Engineer: The target is a methyltransferase from Gammaproteobacteria.
Target sequence: MADTAAQSTEFQQLAESAQRSAEHIQRNEYRHPAQTLQFFGIKPDMSVLEIWPGHGWYTEILAPFLKEQGKLTLAQFRHNDGSLKDDRSIFWARVSERLAQRIADNAEYFGTPDMIELDPPLFYPQQNEQYDMVLTFRNAHIWNEDGNLFATLQSIFAALKPGGILGMVEHRAARLSDISSSAVEGYLDESYVIEAAELAGFTLMESSELNANPADTKNYPKGVYALPPTLAMGNYNKAEYLKIGESDRMTLKFIKPEQ
Starting nanobody (VHH), with both chains numbered straight through: QVQLVESGGGSVQAGGSLRLSCAASGNTDSLKKLGWFRQGPGKEREGVASIYKEDGFTYYTDSVKGRFTISQDNAKNTIYLQMNSLKPEDTAMYFCAGNENEYYFFLDPNAYHYWGRGTQVTVSS

This is the structural model for those sequences.
């Protein structure tokens, strides 16, 4: 009871940290980081894996929260050794390098998180029953687009301790699929995600509408990438996309059974 | 509000070199990425090169790799395109473009927010 209130205040303070840019703080109103992390049930003494942290939006909260009593591990995007061909992989490999450098330069704030890689569907090095919690924010649609959703969920399942938690936030596809449902880029069907996770061995503990956004019509020329912060359509319909804010999202808490 | 002004276009024989400049003015702190685009006769506008303002990361279309170099001088709010070993197919109107958001649409013209009016490059055989 008292720990929940104090922890909520701590997450709110971390979400407003001076280490975070104004651009990152501005997204708090769309992403609800304090409430989301409380919903997942993270504790300061946990071993936590954050998958594909990107620019470190959640890492900026997770790292200081865990550094004194727990351990944060980051599964970065695949390193660019010159073999990457697609724009998405090239970009995220560069962003991963920048985040690692920023963390190394600011160890007082971030501590010393371990770094591994996820090249879907596998972690490098392999991970086996090491984590109390795995967190993934807006990544699963990429795994699905590449044909790797189920196999990546199996790798995550293996990485969790028995009784461990998978927390997922993801762009949510429209439920009414009386149209060609597969054409909307970047959105993922919630029931499909739950079924895939259950096939991988997870049990759904709880879902939340915390990150829902009914203003998201999910019908844009570049799919979810039309919305902030990406705005992939440039000036086309920009004012309307800014009004929508960020995508409608599922928030799912899965457990790996004790046995 | 960002304004972009290109300069340095002209005529050159095949095998020659040109250097384009693009000066940015106005609210330049909002820019995350700048790039060069081109539109040849009867063709659609295509991406040539882009550069990220913060760390200088560069990306090139395949047809110019090894021949063109994008660079920046952030103190002057200016980017450059050094074009070497020019070919007649490089003949185009060259545009500078700016993007306020950081994402991986390196050379997609639809993703860019600000545009210059262009500078002509003509490469004769």
């Amino acid at each position: 009871m008292a720990d929940t209130a104090a922890q909520s205040t701590e997450f709110q303070q971390l979400a407003e940290s001076a280490q975070r840019s104004a651009e990152h703080i501005q997204r708090n109103e769309y992403r609800h980081p304090a409430q989301t992390l409380q919903f997942f049930g993270i504790k300061p003494d946990m071993s936590v894996l954050e998958i594909w942290p990107g620019h470190g939006w959640y890492t900026e909260i997770l790292a200081p929260f865990l550094k004194e009593q727990g351990k944060l591990t980051l599964a970065q995007f695949r390193h660019n050794d010159g073999s990457l061909k697609d724009d998405r992989s090239i970009f995220w490999a560069r962003v991963s390098e920048r985040l690692a450098q920023r963390i190394a330069d600011n160890a007082e704030y971030f501590g010393t998180p371990d770094m591994i890689e996820l090249d879907p569907p596998l972690f490098y090095p392999q991970q086996n029953e090491q984590y109390d919690m795995v967190l993934t924010f807006r990544n699963a649609h990429i795994w699905n687009e590449d044909g790797n959703l189920f196999a990546t969920l199996q790798s995550i399942f293996a990485a969790l301790k028995p009784g461990g938690i998978l927390g997922m936030v993801e762009h949510r596809a429209a439920r009414l699929s009386d149209i060609s449902s597969s054409a909307v880029e970047g959105y993922l069907d919630e029931s499909y995600v739950i079924e895939a996770a259950e096939l991988a061995g997870f049990t759904l503990m709880e879902s939340s509408e915390l990150n829902a956004n009914p203003a998201d019509t999910k019908n844009y020329p570049k799919g979810v990438y039309a919305l902030p912060p990406t705005l992939a359509m440039g000036n086309y319909n920009k004012a309307e996309y800014l009004k929508i804010g960020e995508s409608d999202r599922m928030t799912l808490k899965f457990i790996k059974p004790e046995q | 509000q960002v304004q972009l002004v290109e300069s340095g276009g002209g005529s050159v024989q095949a095998g020659g070199s040109l250097r384009l400049s693009c000066a940015a003015s106005g609210n330049t702190d909002s820019l995350k990425k700048l790039g060069w685009f081109r539109q040849g006769p009867g063709k659609e506008r295509e991406g040539v090169a882009s550069i990220y303002k913060e760390d200088g990361f560069t990306y090139y279309t395949d047809s110019v790799k090894g021949r063109f170099t994008i660079s920046q001088d952030n103190a002057k709010n200016t980017i450059y395109l050094q074009m070497n070993s020019l070919k007649p197919e490089d003949t185009a109107m060259y545009f500078c473009a700016g993007n306020e958001n950081e994402y991986y649409f390196f050379l997609d013209p639809n993703a860019y927010h600000y545009w210059g009016r262009g500078t002509q490059v003509t490469v004769s055989s």
Every structure and every verdict on binding here is computed; nothing has been measured. The first variant carries F57W in CDR2, plus F105L and A111V in CDR3. In which direction does it shift affinity for the target?

Analyst: Neither; predicted affinity is about unchanged, so the starting design stays the parent. W57 keeps F57's contacts with the target's I90 and R94, and V111 still touches A232. L105 loses F105's contacts with Y225, T230 and A232, and the binder's Y103 lets go of W92. Those losses don't show in the ranking, and the contacts don't say why.

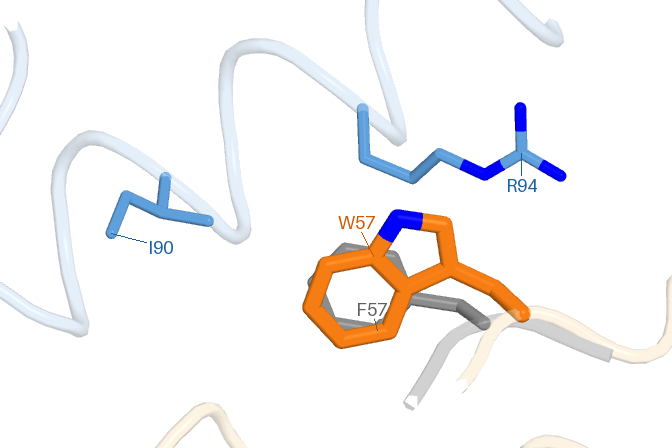
F57W beside the target's I90 and R94, with the old side chain gray, the new one orange and the target's residues blue. These views use one predicted model apiece and draw its polar contacts as dashes; the text follows the consensus of the predictions, so the two can differ.

Engineer: Next, D55T in CDR2 and Y112W in CDR3. Does the pair strengthen binding?

Analyst: No, binding is predicted to get weaker, and the parent stands. D55 forms salt bridges with the target's R94 and R98. T55 still touches R98 but has no charge to offer either arginine, which probably hurts. Residue 112 only grazes G234 before and after. The binder's Y104 also loses D87.

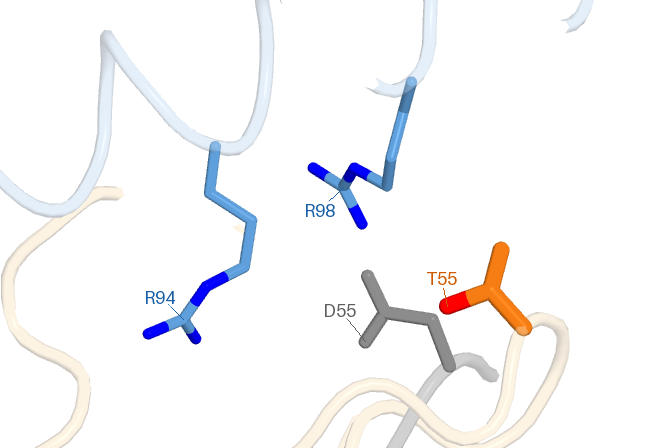
D55T, shown with the target's R94 and R98.

Engineer: Now two CDR3 mutations, N101P and A111L. Is this variant better or worse than the parent?

Analyst: Worse, by prediction, so neither mutation is kept. N101 lightly touches the target's P229, T230 and L231, while P101 reaches only P229. L111 keeps A111's contact with A232. Nearby, the binder's Y103 loses W92, Y104 loses D87 and F105 loses Y225. The larger leucine may disturb its neighbors, but the two mutations can't be separated.

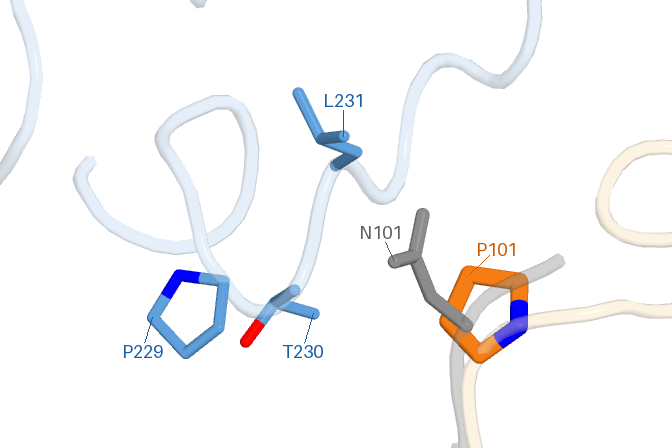
N101P near the target's P229, T230 and L231.

Engineer: Y52R in CDR2 comes with N101K and Y104F in CDR3. Does the combination make the binder less effective?

Analyst: Yes, much less effective, according to the predictions, and the parent is unchanged. The model doesn't settle on a reliable placement for this variant, so there are no new contacts to read. In the parent, Y52 lies against the target's F91, and Y104 against D87, R88 and F91. One plausible cost is R52, which puts a charge where an aromatic ring met F91. Which mutation does the damage is unknown.

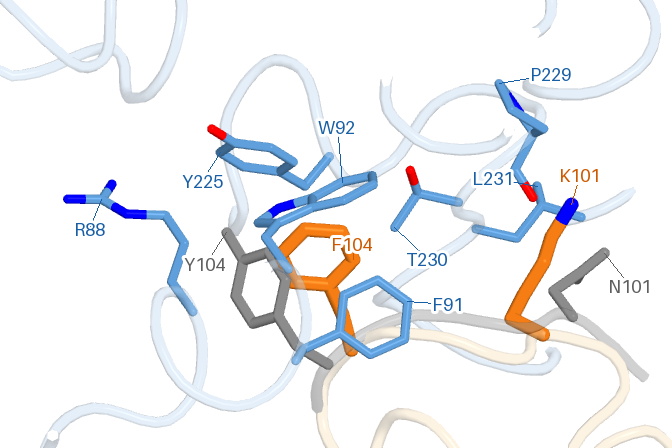
Y104F and N101K, with the variant laid onto the earlier design's pose, near target residues including R88, F91 and T230.

Engineer: Same region, different side chains: Y52F in CDR2, with Y104W and A111P in CDR3. Which way does predicted affinity move?

Analyst: Upward, and this variant becomes the new parent. F52 keeps the target's F91 and adds R94. W104 keeps D87, R88 and F91 and adds W92 and Y225; its broader aromatic surface probably helps. P111 holds A232. Some contacts go: Y59 no longer packs against D87, though its hydrogen bond there remains, and F105 loses Y225. The gain belongs to the trio, not to any one member.

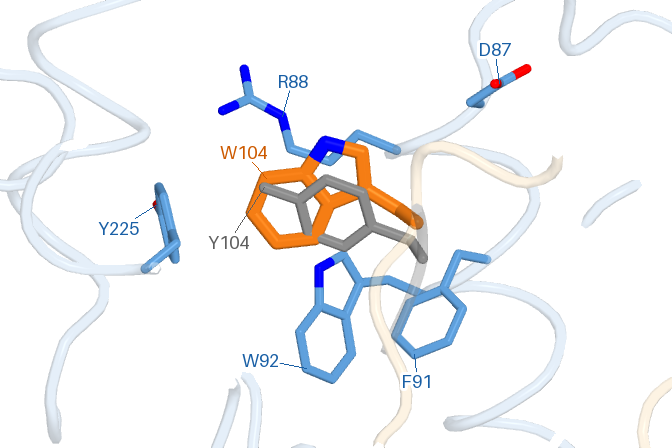
Y104W among the target's D87, R88, F91, W92 and Y225.

Engineer: On that parent, F106E and D108E, both in CDR3. Do they strengthen binding?

Analyst: No, binding is predicted to weaken, and the parent holds. F106 rests on the target's D87, I90 and F91, and its backbone hydrogen-bonds D87. E106 gives all that up for a salt bridge with K222, which D108 already engages and E108 still does. The likely cost is the lost hydrophobic contact, since the acid at 108 keeps its partner.

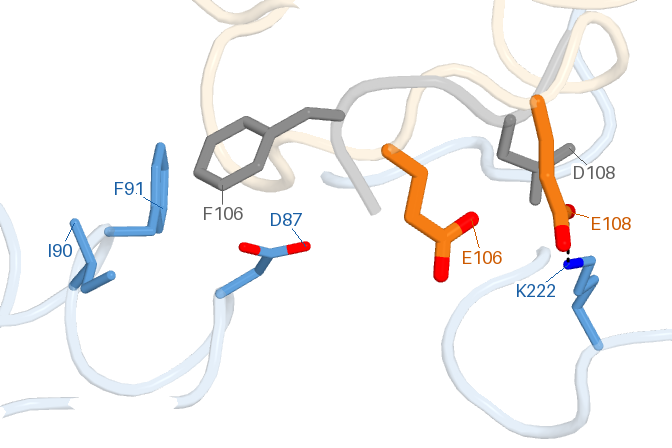
F106E and D108E, with the target's D87, I90, F91 and K222.

Engineer: What about D55V in CDR2 with P111I in CDR3: better or worse than the parent?

Analyst: Far worse, in the predictions, so both are dropped. V55 touches the target's R94, V95 and R98, and its backbone hydrogen-bonds R94, yet D55's two salt bridges are gone. The neighboring E54 loses its own salt bridge with R98. I111 still meets A232. More contact without charge seems a poor trade beside two arginines.

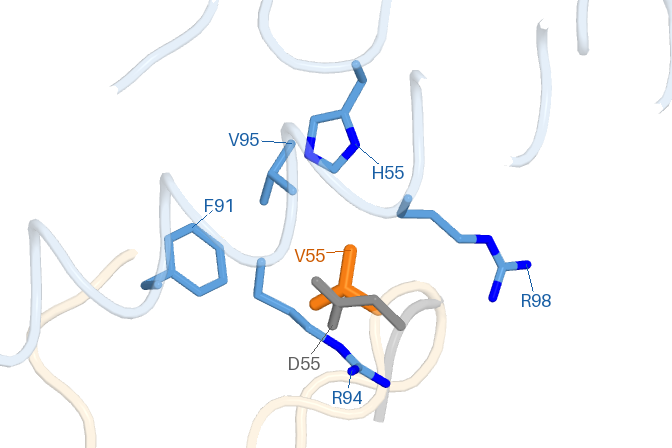
D55V, with the old binder laid onto the new pose, near the target's H55, F91, R94, V95 and R98.

Engineer: Next, E54D in CDR2 and F105K in CDR3. Is the binder less effective with them?

Analyst: No, it is predicted to be more effective, and the pair is carried forward. E54 has a salt bridge with the target's R98; the shorter D54 reaches both R94 and R98, which plausibly helps. F105 has only a faint contact with D87, and K105 ends up near K222, a like charge that should not favor binding. The improvement is still shared between two mutations.

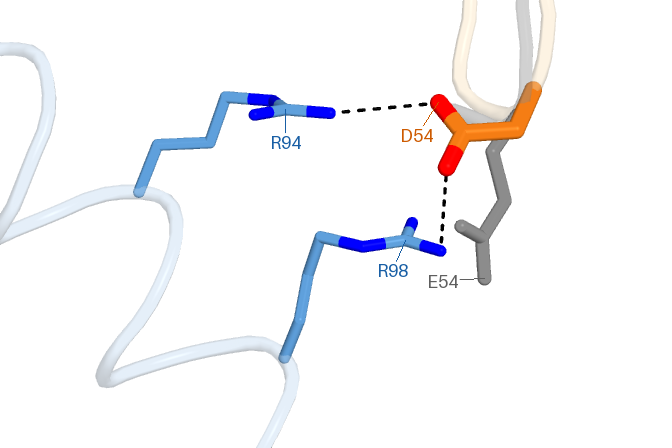
E54D beside the target's R94 and R98.

Engineer: With D54 and K105 in the parent, try Y59V in CDR2 and E102D in CDR3. Which direction now?

Analyst: Sharply downward, as predicted, and the parent stays. Y59 hydrogen-bonds and packs against the target's D87, whereas V59 has no lasting contact. D102 keeps E102's hydrogen bond to H55 and its contact with F91. The visible loss is therefore at 59, where valine lacks tyrosine's ring and hydroxyl, though E102D isn't cleared.

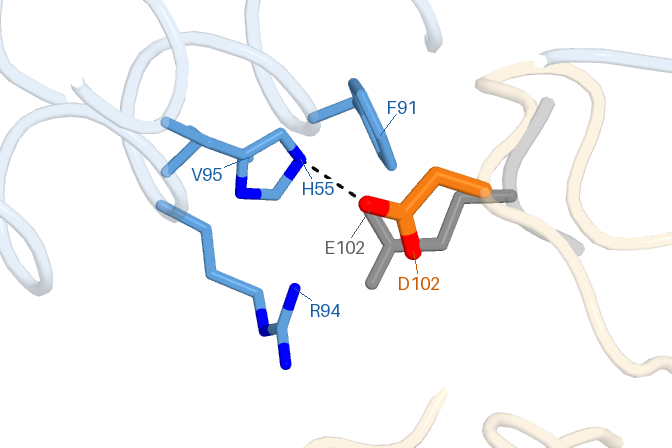
E102D near the target's H55, F91, R94 and V95.

Engineer: E102D appears again, this time with D54S in CDR2 and Y112L in CDR3. Does this strengthen binding?

Analyst: No, binding is predicted to be far weaker, and the parent remains. S54 only brushes the target's R94 and R98, having lost the charge that paired with both. D102 keeps H55 and F91 and even gains a salt bridge with R94, which evidently isn't enough. L112 loses a faint contact with G234, and N110 loses its backbone-to-backbone hydrogen bond there.

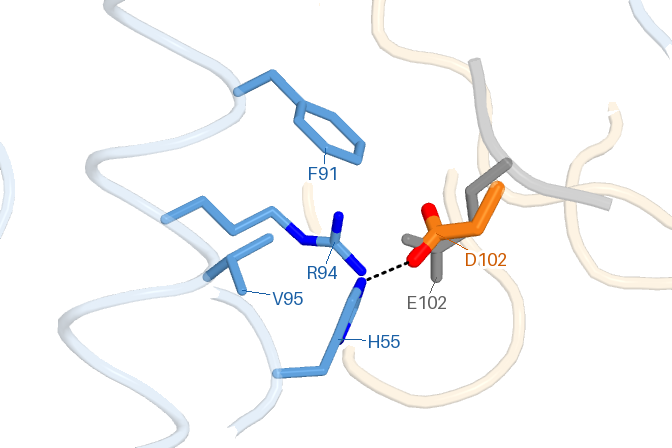
E102D in this second variant, with the target's H55, F91, R94 and V95.

Engineer: Now larger side chains: D54W in CDR2, E102Y and P111M in CDR3. Better or worse than the parent?

Analyst: Much worse, by prediction, so none is kept. W54 lies against the target's H55, V95 and R98 but gives up both salt bridges, and the neighboring D55 loses R98. Y102 touches H55 and F91 without E102's hydrogen bond to H55. M111 keeps A232. As at 55, added bulk doesn't appear to replace a negative charge.

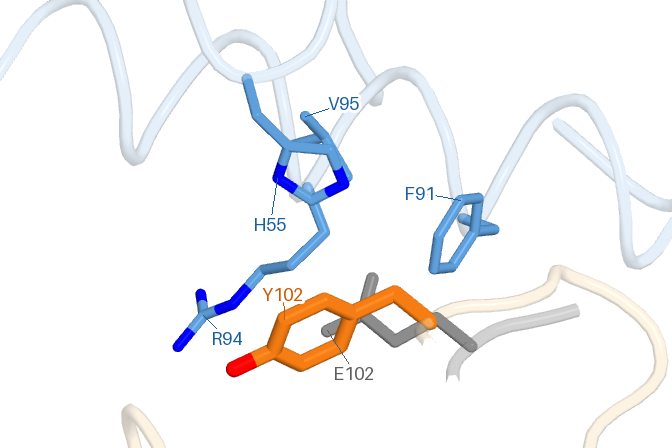
E102Y near the target's H55, F91, R94 and V95.

Engineer: Two CDR3 mutations next, Y103T and D108Y. Do they make the binder less effective?

Analyst: Yes, far less effective, the predictions say, and the parent is kept. Y103 packs against the target's Y225, T230 and A232, while T103 manages only slight contact with F91 and T230. Y108 finds no stable partner, so D108's salt bridge with K222 disappears. Losing a large ring and a charge together probably explains the drop, in unknown proportions.

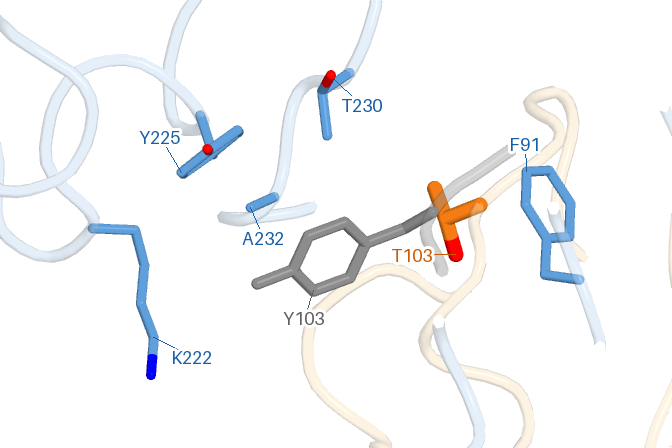
Y103T, with the target's F91, K222, Y225, T230 and A232.

Engineer: Back in CDR2, D55K and F57Y. Which way does affinity shift?

Analyst: Strongly downward, in the predictions, leaving the parent in place. K55 still touches the target's R98, but it brings a positive charge to a spot held by two arginines, which should repel. D54 also loses its salt bridge with R94. Y57 keeps R94, drops I90 and gains a hydrogen bond to E97, so its own effect stays unclear.

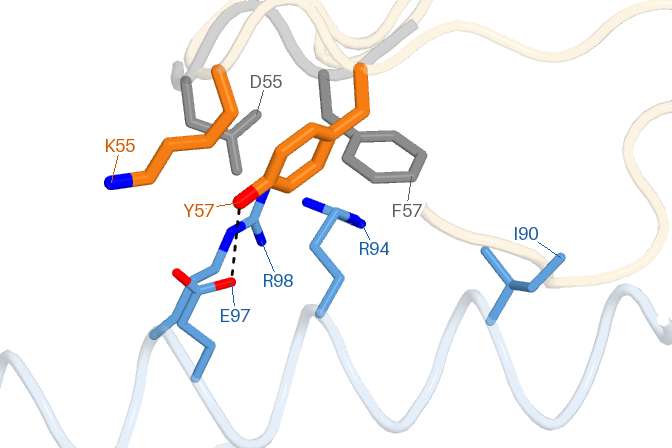
F57Y and D55K around the target's I90, R94, E97 and R98.

Engineer: F106M and H113D, both in CDR3. Does this variant strengthen binding?

Analyst: Yes, predicted binding improves, and this becomes the new parent. M106 keeps everything F106 had: contact with the target's D87, I90 and F91, and the backbone hydrogen bond to D87. D113 hydrogen-bonds both the backbone and the side chain of N235, where H113 uses only its own backbone. K105 now forms a salt bridge with E185 and is no longer crowded by K222. The new polar contacts may account for the gain, but the two mutations aren't separated.

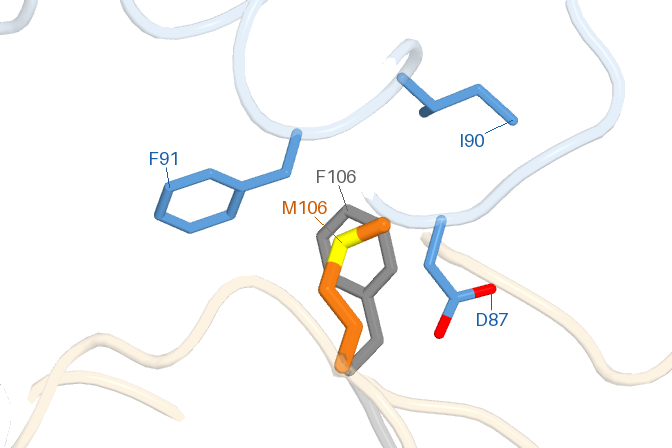
F106M against the target's D87, I90 and F91.

Engineer: On the new parent, D55W in CDR2 with N101L and Y103H in CDR3. Better or worse?

Analyst: Far worse, as predicted, and the parent stays. The modelled placement is too uncertain to read new contacts. What is at stake is clear from the parent: D55's salt bridges with the target's R94 and R98, and Y103's contact with Y225, T230 and A232. W55 can't supply the negative charge, a likely part of the loss.

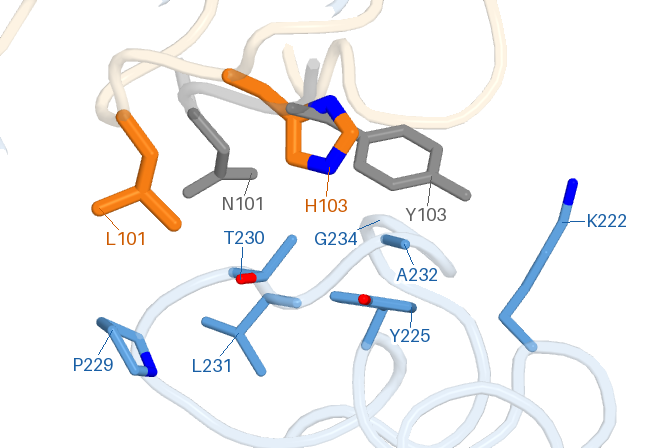
Y103H and N101L near target residues including Y225, T230, L231 and A232.

Engineer: F57I in CDR2, with E102P and W104Y in CDR3. Is the binder less effective?

Analyst: Yes, it is predicted to be less effective, so the parent is unchanged. I57 keeps the target's R94 but loses I90. P102 barely meets F91 and can't replace E102's hydrogen bond to H55. Y104 retains R88, F91 and Y225 and gains a hydrogen bond to E185, but loses D87. Several small losses probably add up; no single one can be blamed.

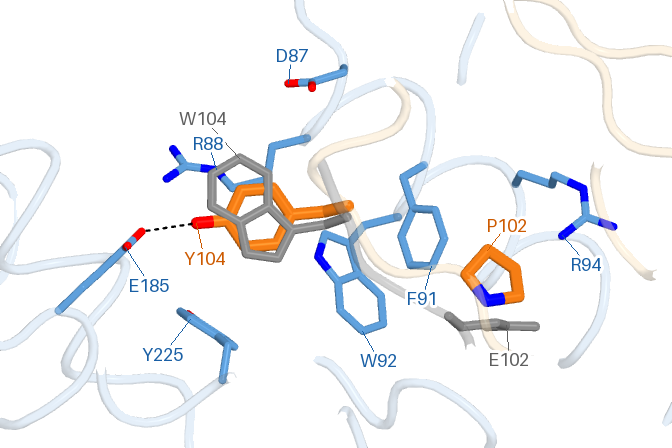
W104Y and E102P, with target residues including D87, F91, R94 and E185.

Engineer: And N110G with D113N, both in CDR3: which direction?

Analyst: Neither; predicted affinity looks about the same, and the parent is retained. G110 swaps N110's contacts with the target's K222 and M233 for a backbone-to-backbone hydrogen bond with G234. N113 still hydrogen-bonds N235, though it no longer packs against G234. The trades seem to balance.

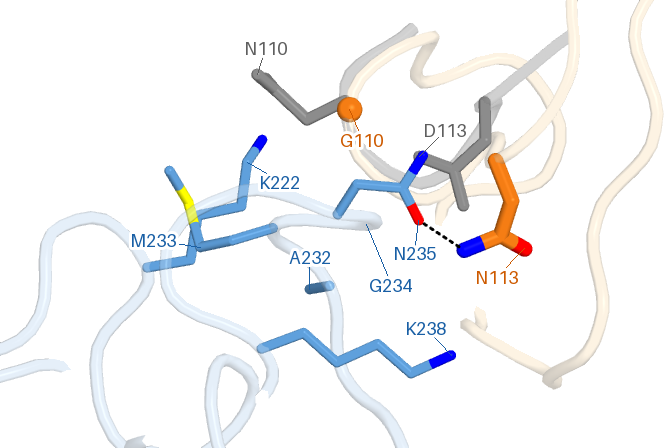
D113N and N110G near the target's K222, A232, M233, G234, N235 and K238.

Engineer: So which design is the overall best, and what does this target want from a binder?

Analyst: The best is the parent from the F106M + H113D variant. Relative to the start it carries Y52F + E54D + Y104W + F105K + F106M + A111P + H113D, and it is predicted to bind far better.
Final design: QVQLVESGGGSVQAGGSLRLSCAASGNTDSLKKLGWFRQGPGKEREGVASIFKDDGFTYYTDSVKGRFTISQDNAKNTIYLQMNSLKPEDTAMYFCAGNENEYWKMLDPNPYDYWGRGTQVTVSS

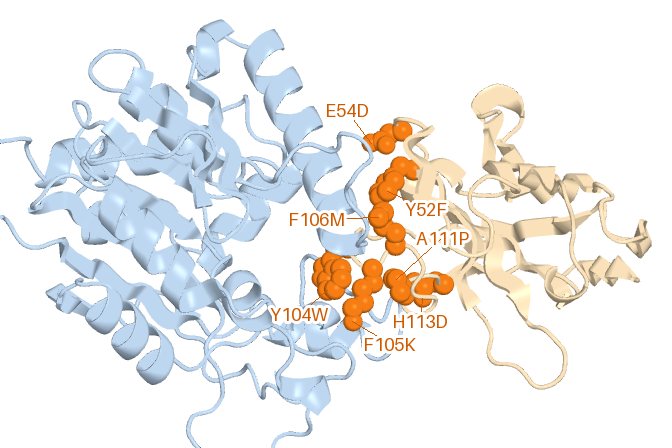
The whole final complex, target pale blue and binder pale orange, with the side chains that differ from the start as orange spheres.

Analyst: The predictions favor acids at 54 and 55 in CDR2, facing the target's R94 and R98. Every replacement of D55 ranks lower, whether polar, greasy, aromatic or basic, and so do D54S and D54W, although each came with other mutations.

Around the target's F91, they favor aromatic or hydrophobic side chains: F52, W104, and F or M at 106, but not glutamate there. Y59 suits D87, and Y103 suits the patch formed by Y225, T230 and A232; variants that replace either one fall far behind. F57 is less certain, since tryptophan is tolerated while tyrosine and isoleucine appear only in weaker combinations.

In the rest of CDR3, E102 is best kept for its link to H55, though aspartate preserves that link and its own effect is unresolved. An acid at 108 meets K222, K105 can pair with E185, and either D or N at 113 can bond N235. At 111, proline sits in the better designs, yet every residue tried there still touches A232, so contact alone doesn't rank them.

What to avoid, then, is giving up negative charge near the arginines for bulk, putting charge in the F91 pocket, or trimming the large rings at 59 and 103. Because the mutations always came in groups, these are leanings for each position, not isolated effects.